# A nanobody on a NIPSNAP-domain protein: what the interface responded to

The target was a NIPSNAP domain-containing protein known from a marine sediment metagenome, and the binder was a nanobody. Both are numbered sequentially along the chains shown.

Target: MVVYMLTVWYPFNKAQEVTNIVSKYTTFPDFITKWRVFGTAAGKKGVKSYNLIYVQDDKTAEATAYIVRLQQEFTDAVDGYTYKVEILLSMSDMQKAQAVKL

Starting nanobody: DVQLQESGGGLVQAGGSLRLSCAASGSISSMFLVGWWRQAPGKEREFVARITGYGDIKLADSVKGRFTISIDSAENTLALQMNRLKPEDTAVYYCFAFDSERYWGQGTQVTVSS

In silico complex, binder last:
Amino acid sequence: MVVYMLTVWYPFNKAQEVTNIVSKYTTFPDFITKWRVFGTAAGKKGVKSYNLIYVQDDKTAEATAYIVRLQQEFTDAVDGYTYKVEILLSMSDMQKAQAVKL
Amino acid sequence: DVQLQESGGGLVQAGGSLRLSCAASGSISSMFLVGWWRQAPGKEREFVARITGYGDIKLADSVKGRFTISIDSAENTLALQMNRLKPEDTAVYYCFAFDSERYWGQGTQVTVSS
């Protein structure tokens, strides 16, 4: 299981436009097994959204391409929409990486 | 975490009416988005109607003027009033809700005979 953090920012006055686009995306490719969304107010930056995206093992190329392409629709349609994508490692994966002999 | 259960499907003659209802284990009026999608045999699931947490309503062009979507906050149900039904409205109708995650109901069959 691979987990992505997609962090999104958009102005408060763009929330309706974002909601209209979001409403089109009710299902995802099979390699995305779960997508959890949480938001907060970020002051002058507007809305900040945290997206935890759960992806099948060995599907990171497909998932990254899908996520970035989906974000293009938002950035093209919504002025002030920005995002960041991070791949998250489990604590056990962090341990394994530290043990790698160079 | 949110469970959705549709009811009100059935067999109806063309020109008739049905009212679908969706009960939820969580507060429907507090959702980011709630709505109805449908899937005919051999076709992809398609949008029918939705309400946002801002109260904005959208319907598919194919059902405008015939279908009405509403929330009953007291009963915690989402409804779809379907009037002047056509054979092409035959499908499984799914309740949908989105907040922290996307939730689907099991679906209810609507069959419109000519």
């Amino acid at each position: 299981m691979v987990v992505y953090m997609l962090t999104v920012w958009y102005p408060f006055n763009k929330a309706q436009e974002v909601t209209n686009i979001v409403s089109k995306y009710t299902t995802f490719p099979d390699f995305i097994t779960k997508w959890r969304v949480f938001g907060t107010a970020a002051g002058k930056k507007g809305v900040k959204s945290y997206n935890l995206i759960y992806v099948q093992d060995d599907k990171t190329a497909e998932a990254t391409a899908y996520i970035v392409r989906l974000q293009q629709e938002f950035t093209d349609a919504v002025d002030g929409y920005t995002y960041k994508v991070e791949i998250l490692l489990s604590m056990s994966d962090m341990q394994k990486a530290q043990a790698v002999k160079l | 975490d949110v469970q959705l259960q549709e009811s009100g499907g059935g067999l109806v003659q063309a020109g008739g009416s049905l009212r679908l209802s969706c009960a939820a284990s969580g507060s429907i009026s507090s959702m980011f988005l709630v709505g109805w999608w449908r899937q005919a045999p051999g076709k992809e699931r398609e949008f029918v109607a939705r309400i946002t947490g801002y109260g904005d309503i959208k319907l598919a062009d194919s059902v405008k003027g015939r279908f009405t979507i509403s929330i009953d906050s007291a009963e915690n149900t989402l409804a779809l009033q379907m009037n002047r039904l056509k054979p092409e409205d035959t499908a499984v109708y799914y309740c949908f809700a989105f907040d922290s995650e996307r939730y689907w109901g099991q679906g209810t069959q609507v069959t419109v005979s000519s």

Everything below, structures and effects on binding alike, was computed and not measured at the bench.

The site combined a target helix carrying Ala15, Gln16, Thr19, Asn20, Val22 and Ser23, the loop after it (Tyr25 to Phe28), and strand residues including Arg36, Val37 and Phe38. In the starting model, the binder's first two CDR loops lay over the helix. Phe32 packed on Thr19 and Val22, Leu33 on Ser23, Thr52 on Thr19, and Tyr54 on Ala15; Arg50 hydrogen-bonded to Asn20, and Asp56 to Gln16. CDR3 covered the rest. Phe96 met Thr26, Phe98 met Val22 and Val37, and Ser100 paired backbone to backbone with Val37. Glu101 formed a salt bridge with Arg36, while the Arg102 side chain hydrogen-bonded to the backbone of Tyr25. Framework residues Trp37 and Trp104 packed on the loop.

## 1. Isoleucine in place of Leu33

Leu33, in CDR1, touched only Ser23 of the target helix. The takeaway for this replacement was that predicted binding improved, and Ile33 was carried forward. The new side chain packed on Thr19 and Val22 as well as Ser23. Its branched, greasy shape probably suited this patch better, although Asp56 lost its hydrogen bond to Gln16.

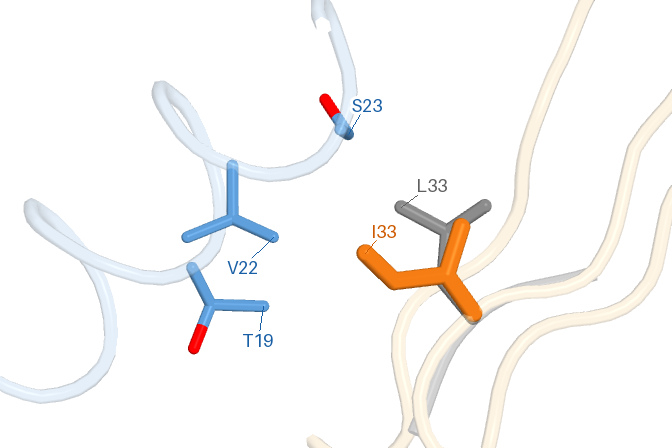
Isoleucine in place of Leu33, with the old side chain gray, the new one orange, and target residues Thr19, Val22 and Ser23 blue. Dashes in these pictures mark polar contacts in a single prediction; some don't hold up in repeat predictions, and the text doesn't count them.

## 2. Tyrosine in place of Phe32, with tryptophan in place of Arg50

Phe32 packed on the target's Thr19, and Arg50 hydrogen-bonded to Asn20 and Ser23. The two replacements, applied together, yielded a far looser predicted binder, so the running best stayed as it was. The model gave no reliable placement for the pair. Tryptophan lacks arginine's charge and much of its hydrogen-bonding capacity, a possible cause, but this round could not separate the two changes.

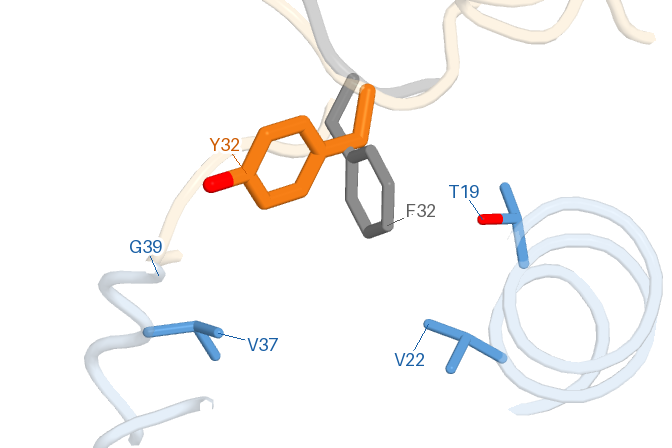
Tyrosine in place of Phe32, laid onto the earlier design's pose near target residues Thr19, Val22, Val37 and Gly39.

## 3. Glutamate in place of Arg50

This round revisited Arg50 alone, with its hydrogen bonds to the target's Asn20 and Ser23. With glutamate there, binding was predicted to go down, and the replacement was dropped. Glu50 kept a hydrogen bond to Ser23 but lost the one to Asn20. The shorter, oppositely charged side chain may have been a poor substitute, though the whole binder also settled differently, which blurs the comparison.

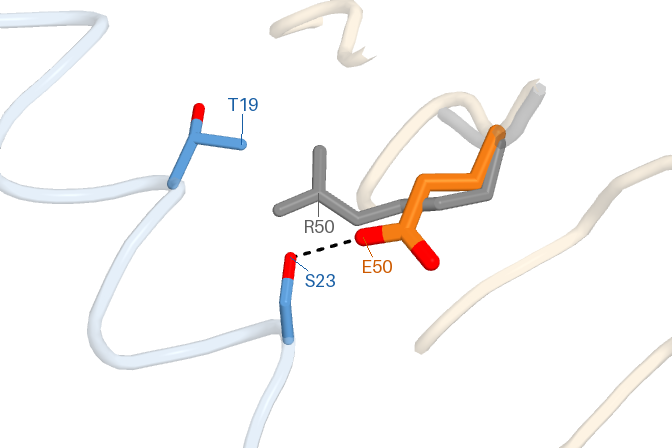
Glutamate in place of Arg50, with the old binder laid onto the new pose, near target residues Thr19 and Ser23.

## 4. Isoleucine in place of Thr52

Thr52, in CDR2, packed on the target's Thr19. When isoleucine was introduced, the modelled complex was far weaker, and Thr52 was kept. No trustworthy pose emerged, so no new contacts can be read. Isoleucine is bulkier and has no hydroxyl; either difference might have counted against it here.

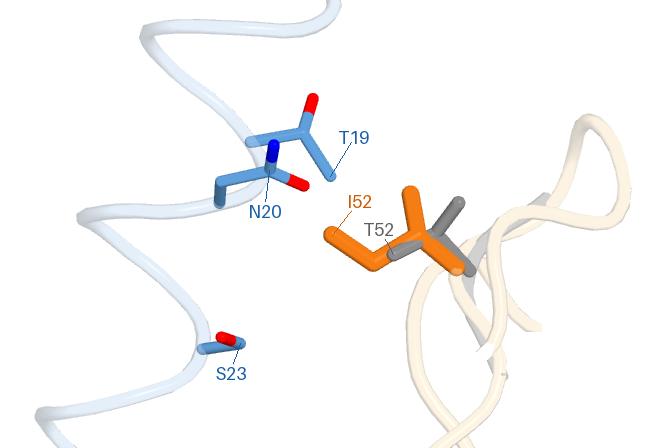
Isoleucine in place of Thr52, laid onto the earlier design's pose near target residues Thr19, Asn20 and Ser23.

## 5. Tyrosine in place of Phe32

Here the Phe32 replacement was tried alone, starting from a ring that packed on the target's Thr19. The takeaway was that predicted binding improved, and Tyr32 joined the running best. The ring still packed on Thr19, now reached Val22, and gained a hydrogen bond to Thr19. The added hydroxyl likely explains the gain. The result also shifts suspicion for round 2 onto Trp50.

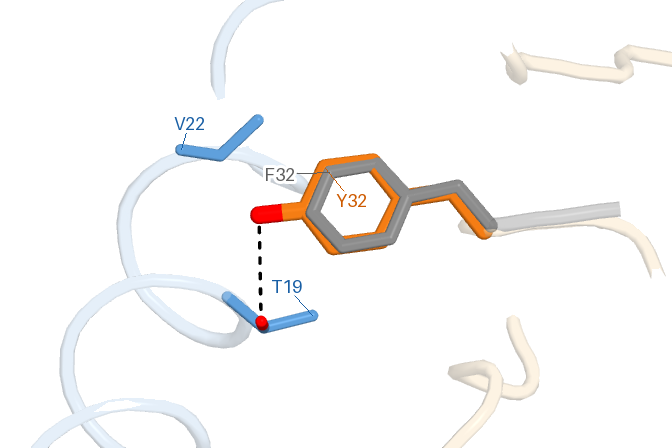
Tyrosine in place of Phe32, with target residues Thr19 and Val22.

## 6. Leucine in place of Phe98

Phe98, in CDR3, packed on the target's Val22 and Val37. Leucine, applied to this binder, yielded a predicted binder about equivalent to the running best, which was left unchanged. Leu98 made only slight contact with the same two valines. It is smaller but still greasy, which may be enough at this spot.

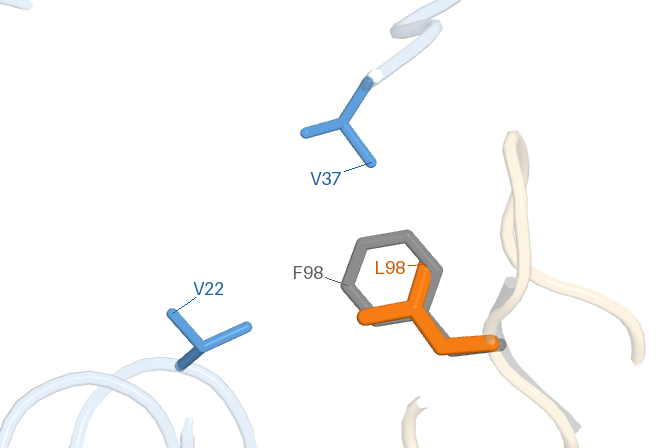
Leucine in place of Phe98, with target residues Val22 and Val37.

## 7. Tyrosine in place of Ile33, with serine in place of Thr52

Ile33 packed on Thr19, Val22 and Ser23 of the target, and Thr52 on Thr19. With both replacements in place, binding was predicted to fall sharply, and neither was kept. The model could not settle on a pose. Tyrosine is larger and more polar than isoleucine, and serine offers less surface than threonine; either could have hurt, and the round does not say which.

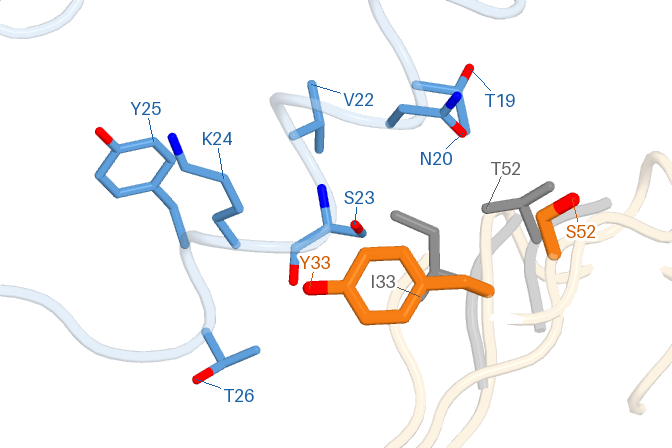
Tyrosine in place of Ile33 and serine in place of Thr52, laid onto the earlier design's pose near the target segment Thr19 to Thr26.

## 8. Leucine in place of Ile33, with serine in place of Asp56

Ile33 held its three helix contacts, while Asp56 only grazed the target's Gln16 and Asn20. When the pair was introduced, the predicted complex was far weaker, and the running best stood. Leu33 kept Ser23 but lost Thr19 and Val22, Ser56 had no lasting target contact, and Arg50 no longer packed on Ser23. The lost greasy contact at position 33 is a plausible cause, but the changes were not separated.

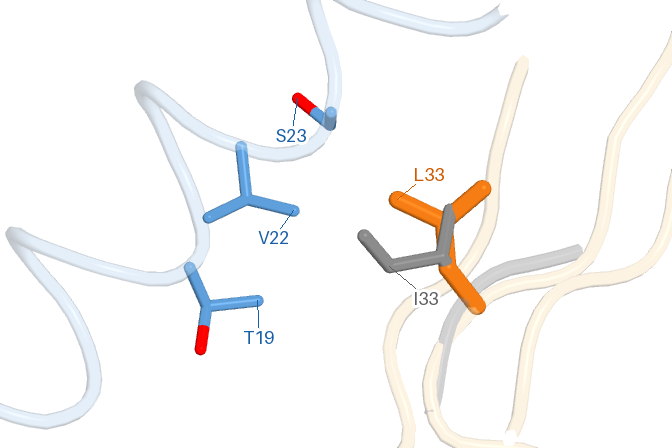
Leucine in place of Ile33, with target residues Thr19, Val22 and Ser23.

## 9. Serine in place of Tyr54

Tyr54, in CDR2, now packed on the target's Ala15, Gln16 and Thr19. The takeaway for serine was that predicted binding deteriorated, so Tyr54 remained. Ser54 merely brushed Gln16, and nearby Ile33 and Arg50 each lost some packing. The likely reason is simple: serine is too small to replace the ring's surface.

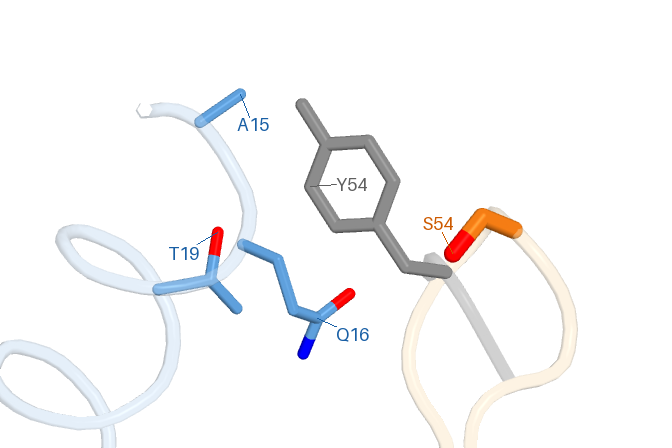
Serine in place of Tyr54, with target residues Ala15, Gln16 and Thr19.

## 10. Arginine in place of Tyr54

The same tyrosine, with the same three helix contacts, was next exchanged for a long, charged side chain. Arginine, applied to this binder, yielded a looser predicted binder and was not adopted. Arg54 found no stable partner on the target, and Arg50 lost its hydrogen bond to Ser23. Length alone apparently did not make up for the lost aromatic packing.

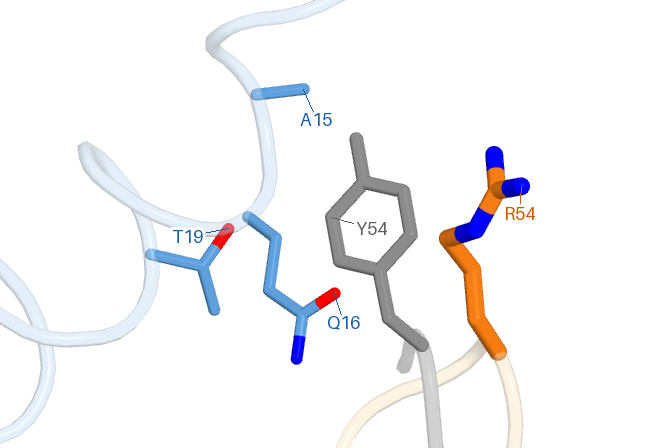
Arginine in place of Tyr54, with target residues Ala15, Gln16 and Thr19.

## 11. Isoleucine in place of Gly53, with serine in place of Asp56

Gly53 had no lasting contact with the target, and Asp56 only grazed Gln16 and Asn20. With both replacements made, binding was predicted to go up, and both were carried forward. Yet Ile53 still touched nothing steadily, and Ser56 just brushed Asn20. The contacts do not explain the gain, nor can it be assigned to either change.

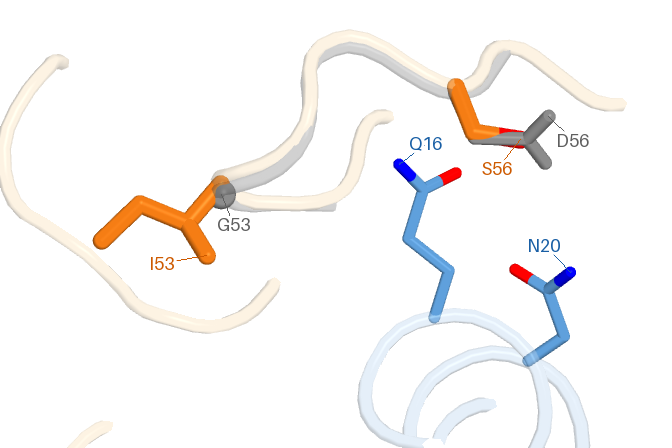
Isoleucine in place of Gly53 and serine in place of Asp56, with target residues Gln16 and Asn20.

## 12. Glutamate in place of Ser100

Ser100, in CDR3, paired through its backbone with the target's Val37 and packed on Phe38. When glutamate was introduced, the complex was predicted to be weaker, and Ser100 stayed. Glu100 kept both contacts, so they do not account for the loss. A larger, charged side chain may simply be less comfortable there.

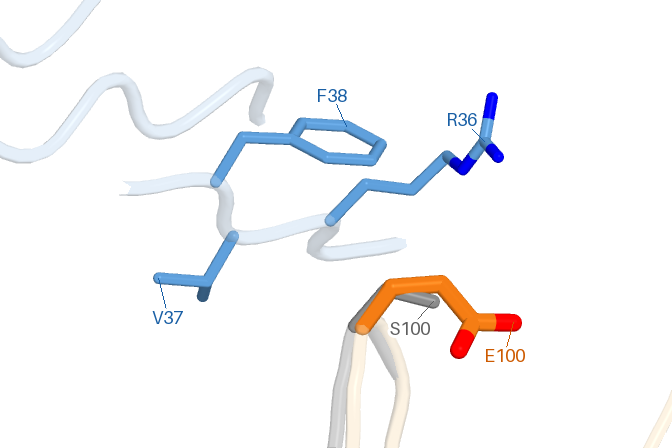
Glutamate in place of Ser100, with target residues Arg36, Val37 and Phe38.

## 13. Leucine in place of Phe98, in the updated design

This replacement was repeated now that Ile53 and Ser56 were present; Phe98 still packed on the target's Val22 and Val37. The takeaway was again that predicted binding held about steady, and phenylalanine was retained. Leu98 touched both valines only lightly, as before, consistent with a spot that accepts either greasy side chain.

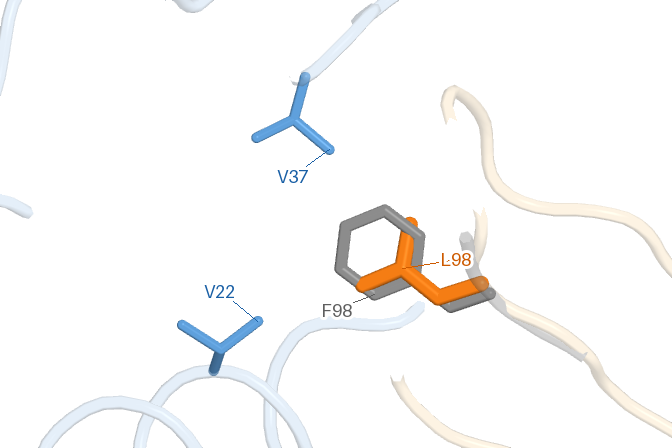
Leucine in place of Phe98 in the updated design, with target residues Val22 and Val37.

## 14. Leucine in place of Ser100, with lysine in place of Glu101

Ser100 made its backbone pairing with Val37, and Glu101 formed a salt bridge with the target's Arg36. The two replacements, applied together, yielded a far looser predicted binder and were rejected. No dependable pose was found. Lysine would set positive charge against positive Arg36, a likely problem, though Leu100 may have contributed.

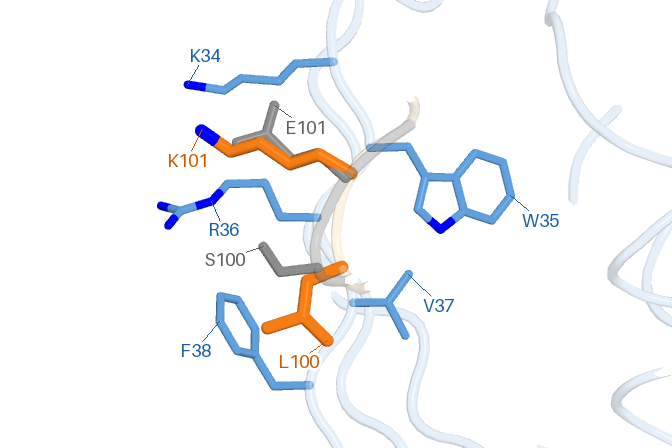
Leucine in place of Ser100 and lysine in place of Glu101, laid onto the earlier design's pose near target residues Lys34 to Phe38.

## 15. Methionine in place of Phe96

Phe96, in CDR3, packed on the target's Thr26. With methionine there, binding was predicted to drop sharply, and Phe96 was kept. The model lost confidence in the pose, leaving no new contacts to interpret. Methionine is greasy but not aromatic, so the flat ring may matter here.

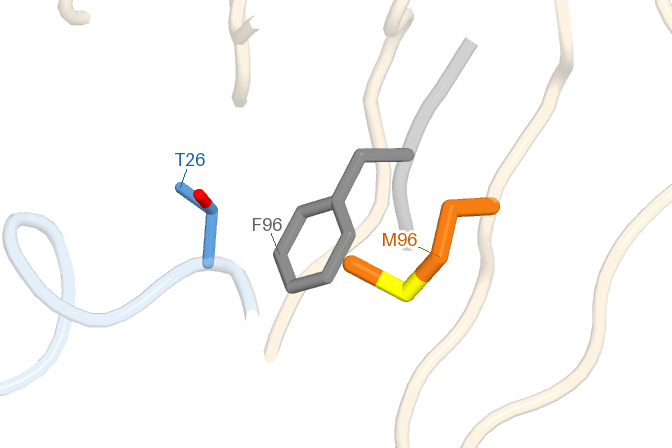
Methionine in place of Phe96, with target residue Thr26.

## 16. Lysine in place of Ser100, with leucine in place of Arg102

Ser100 held its place beside Val37 and Phe38, while the Arg102 side chain hydrogen-bonded to the backbone of the target's Tyr25 and packed on Thr26 and Phe28. When both replacements were introduced, the predicted complex was far weaker, and the running best stood. Its arrangement was unresolved. Leucine cannot make arginine's hydrogen bond, which may be part of the cause, but Lys100 confounds the reading.

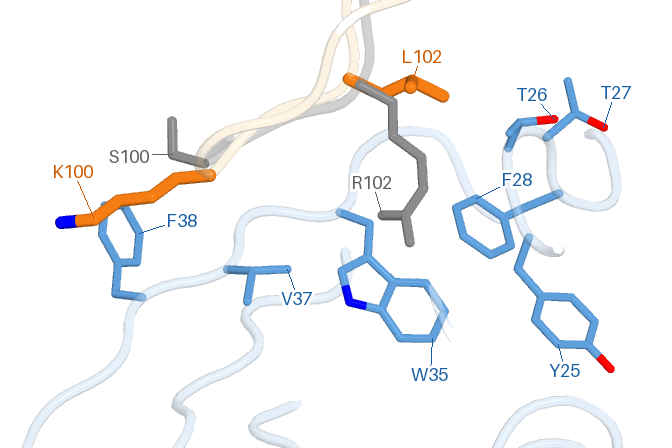
Lysine in place of Ser100 and leucine in place of Arg102, laid onto the earlier design's pose near target residues Tyr25 to Phe28, Trp35, Val37 and Phe38.

## 17. Lysine in place of Tyr32

Tyr32 both packed on and hydrogen-bonded to the target's Thr19. The takeaway for lysine was that predicted binding deteriorated badly, so Tyr32 stayed. No credible pose was returned. Lysine can hydrogen-bond but has no ring, which suggests that the aromatic surface matters.

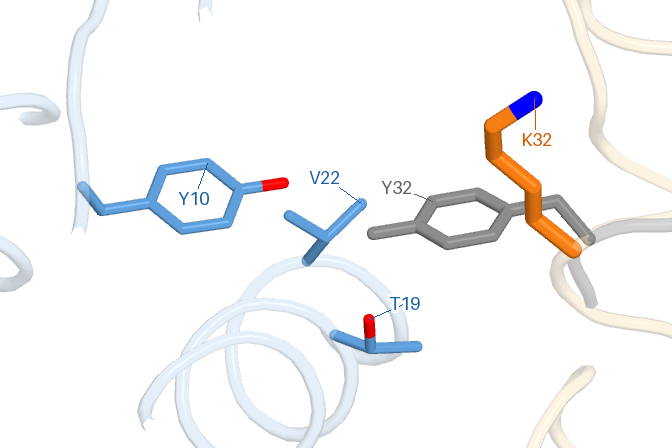
Lysine in place of Tyr32, laid onto the earlier design's pose near target residues Tyr10, Thr19 and Val22.

## 18. Serine in place of Tyr32, with threonine in place of Ile33

Tyr32 held Thr19, and Ile33 packed on Thr19, Val22 and Ser23 of the target. The pair, applied to this binder, yielded a far looser predicted binder and was not carried forward. The pose was again uncertain. Both new side chains are smaller and offer less greasy surface, a probable shared weakness, though their effects cannot be divided.

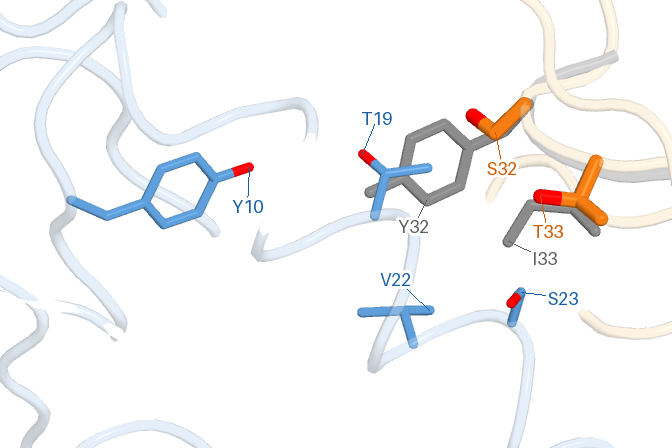
Serine in place of Tyr32 and threonine in place of Ile33, laid onto the earlier design's pose near target residues Tyr10, Thr19, Val22 and Ser23.

## The best design and what this target wants

The overall best was the design from round 11, carrying Tyr32, Ile33, Ile53 and Ser56. It was predicted to bind far better than the starting nanobody.

Final nanobody: DVQLQESGGGLVQAGGSLRLSCAASGSISSMYIVGWWRQAPGKEREFVARITIYGSIKLADSVKGRFTISIDSAENTLALQMNRLKPEDTAVYYCFAFDSERYWGQGTQVTVSS

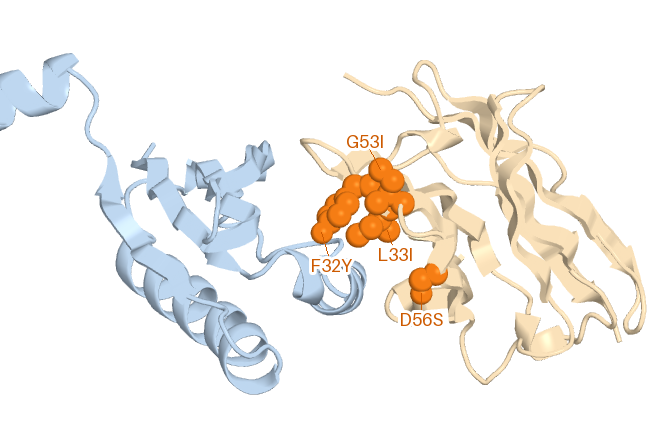
The whole final complex, with the target pale blue, the binder pale orange, and the side chains that differ from the start as orange spheres.

Over the target's helix, the predictions favor an aromatic ring with a hydroxyl at binder position 32, a branched greasy side chain at 33, and tyrosine at 54. They favor keeping Arg50, which bonds to Asn20 and Ser23, and the compact Thr52. Small or charged substitutes for Tyr54 are best avoided, as is lysine at 32.

In CDR3, they favor phenylalanine at 96 against Thr26, while 98 accepts phenylalanine or leucine beside Val22 and Val37. Ser100 is best left alone: glutamate was worse by itself, and leucine and lysine failed only in company. Glu101 opposite Arg36 and Arg102 against the Tyr25 loop look worth keeping, since charge and hydrogen bonding suit them, but neither was tested alone.

Ile53 and Ser56 are favored as a pair, for reasons the contacts do not reveal. Whether any of these designs binds in reality remains unknown.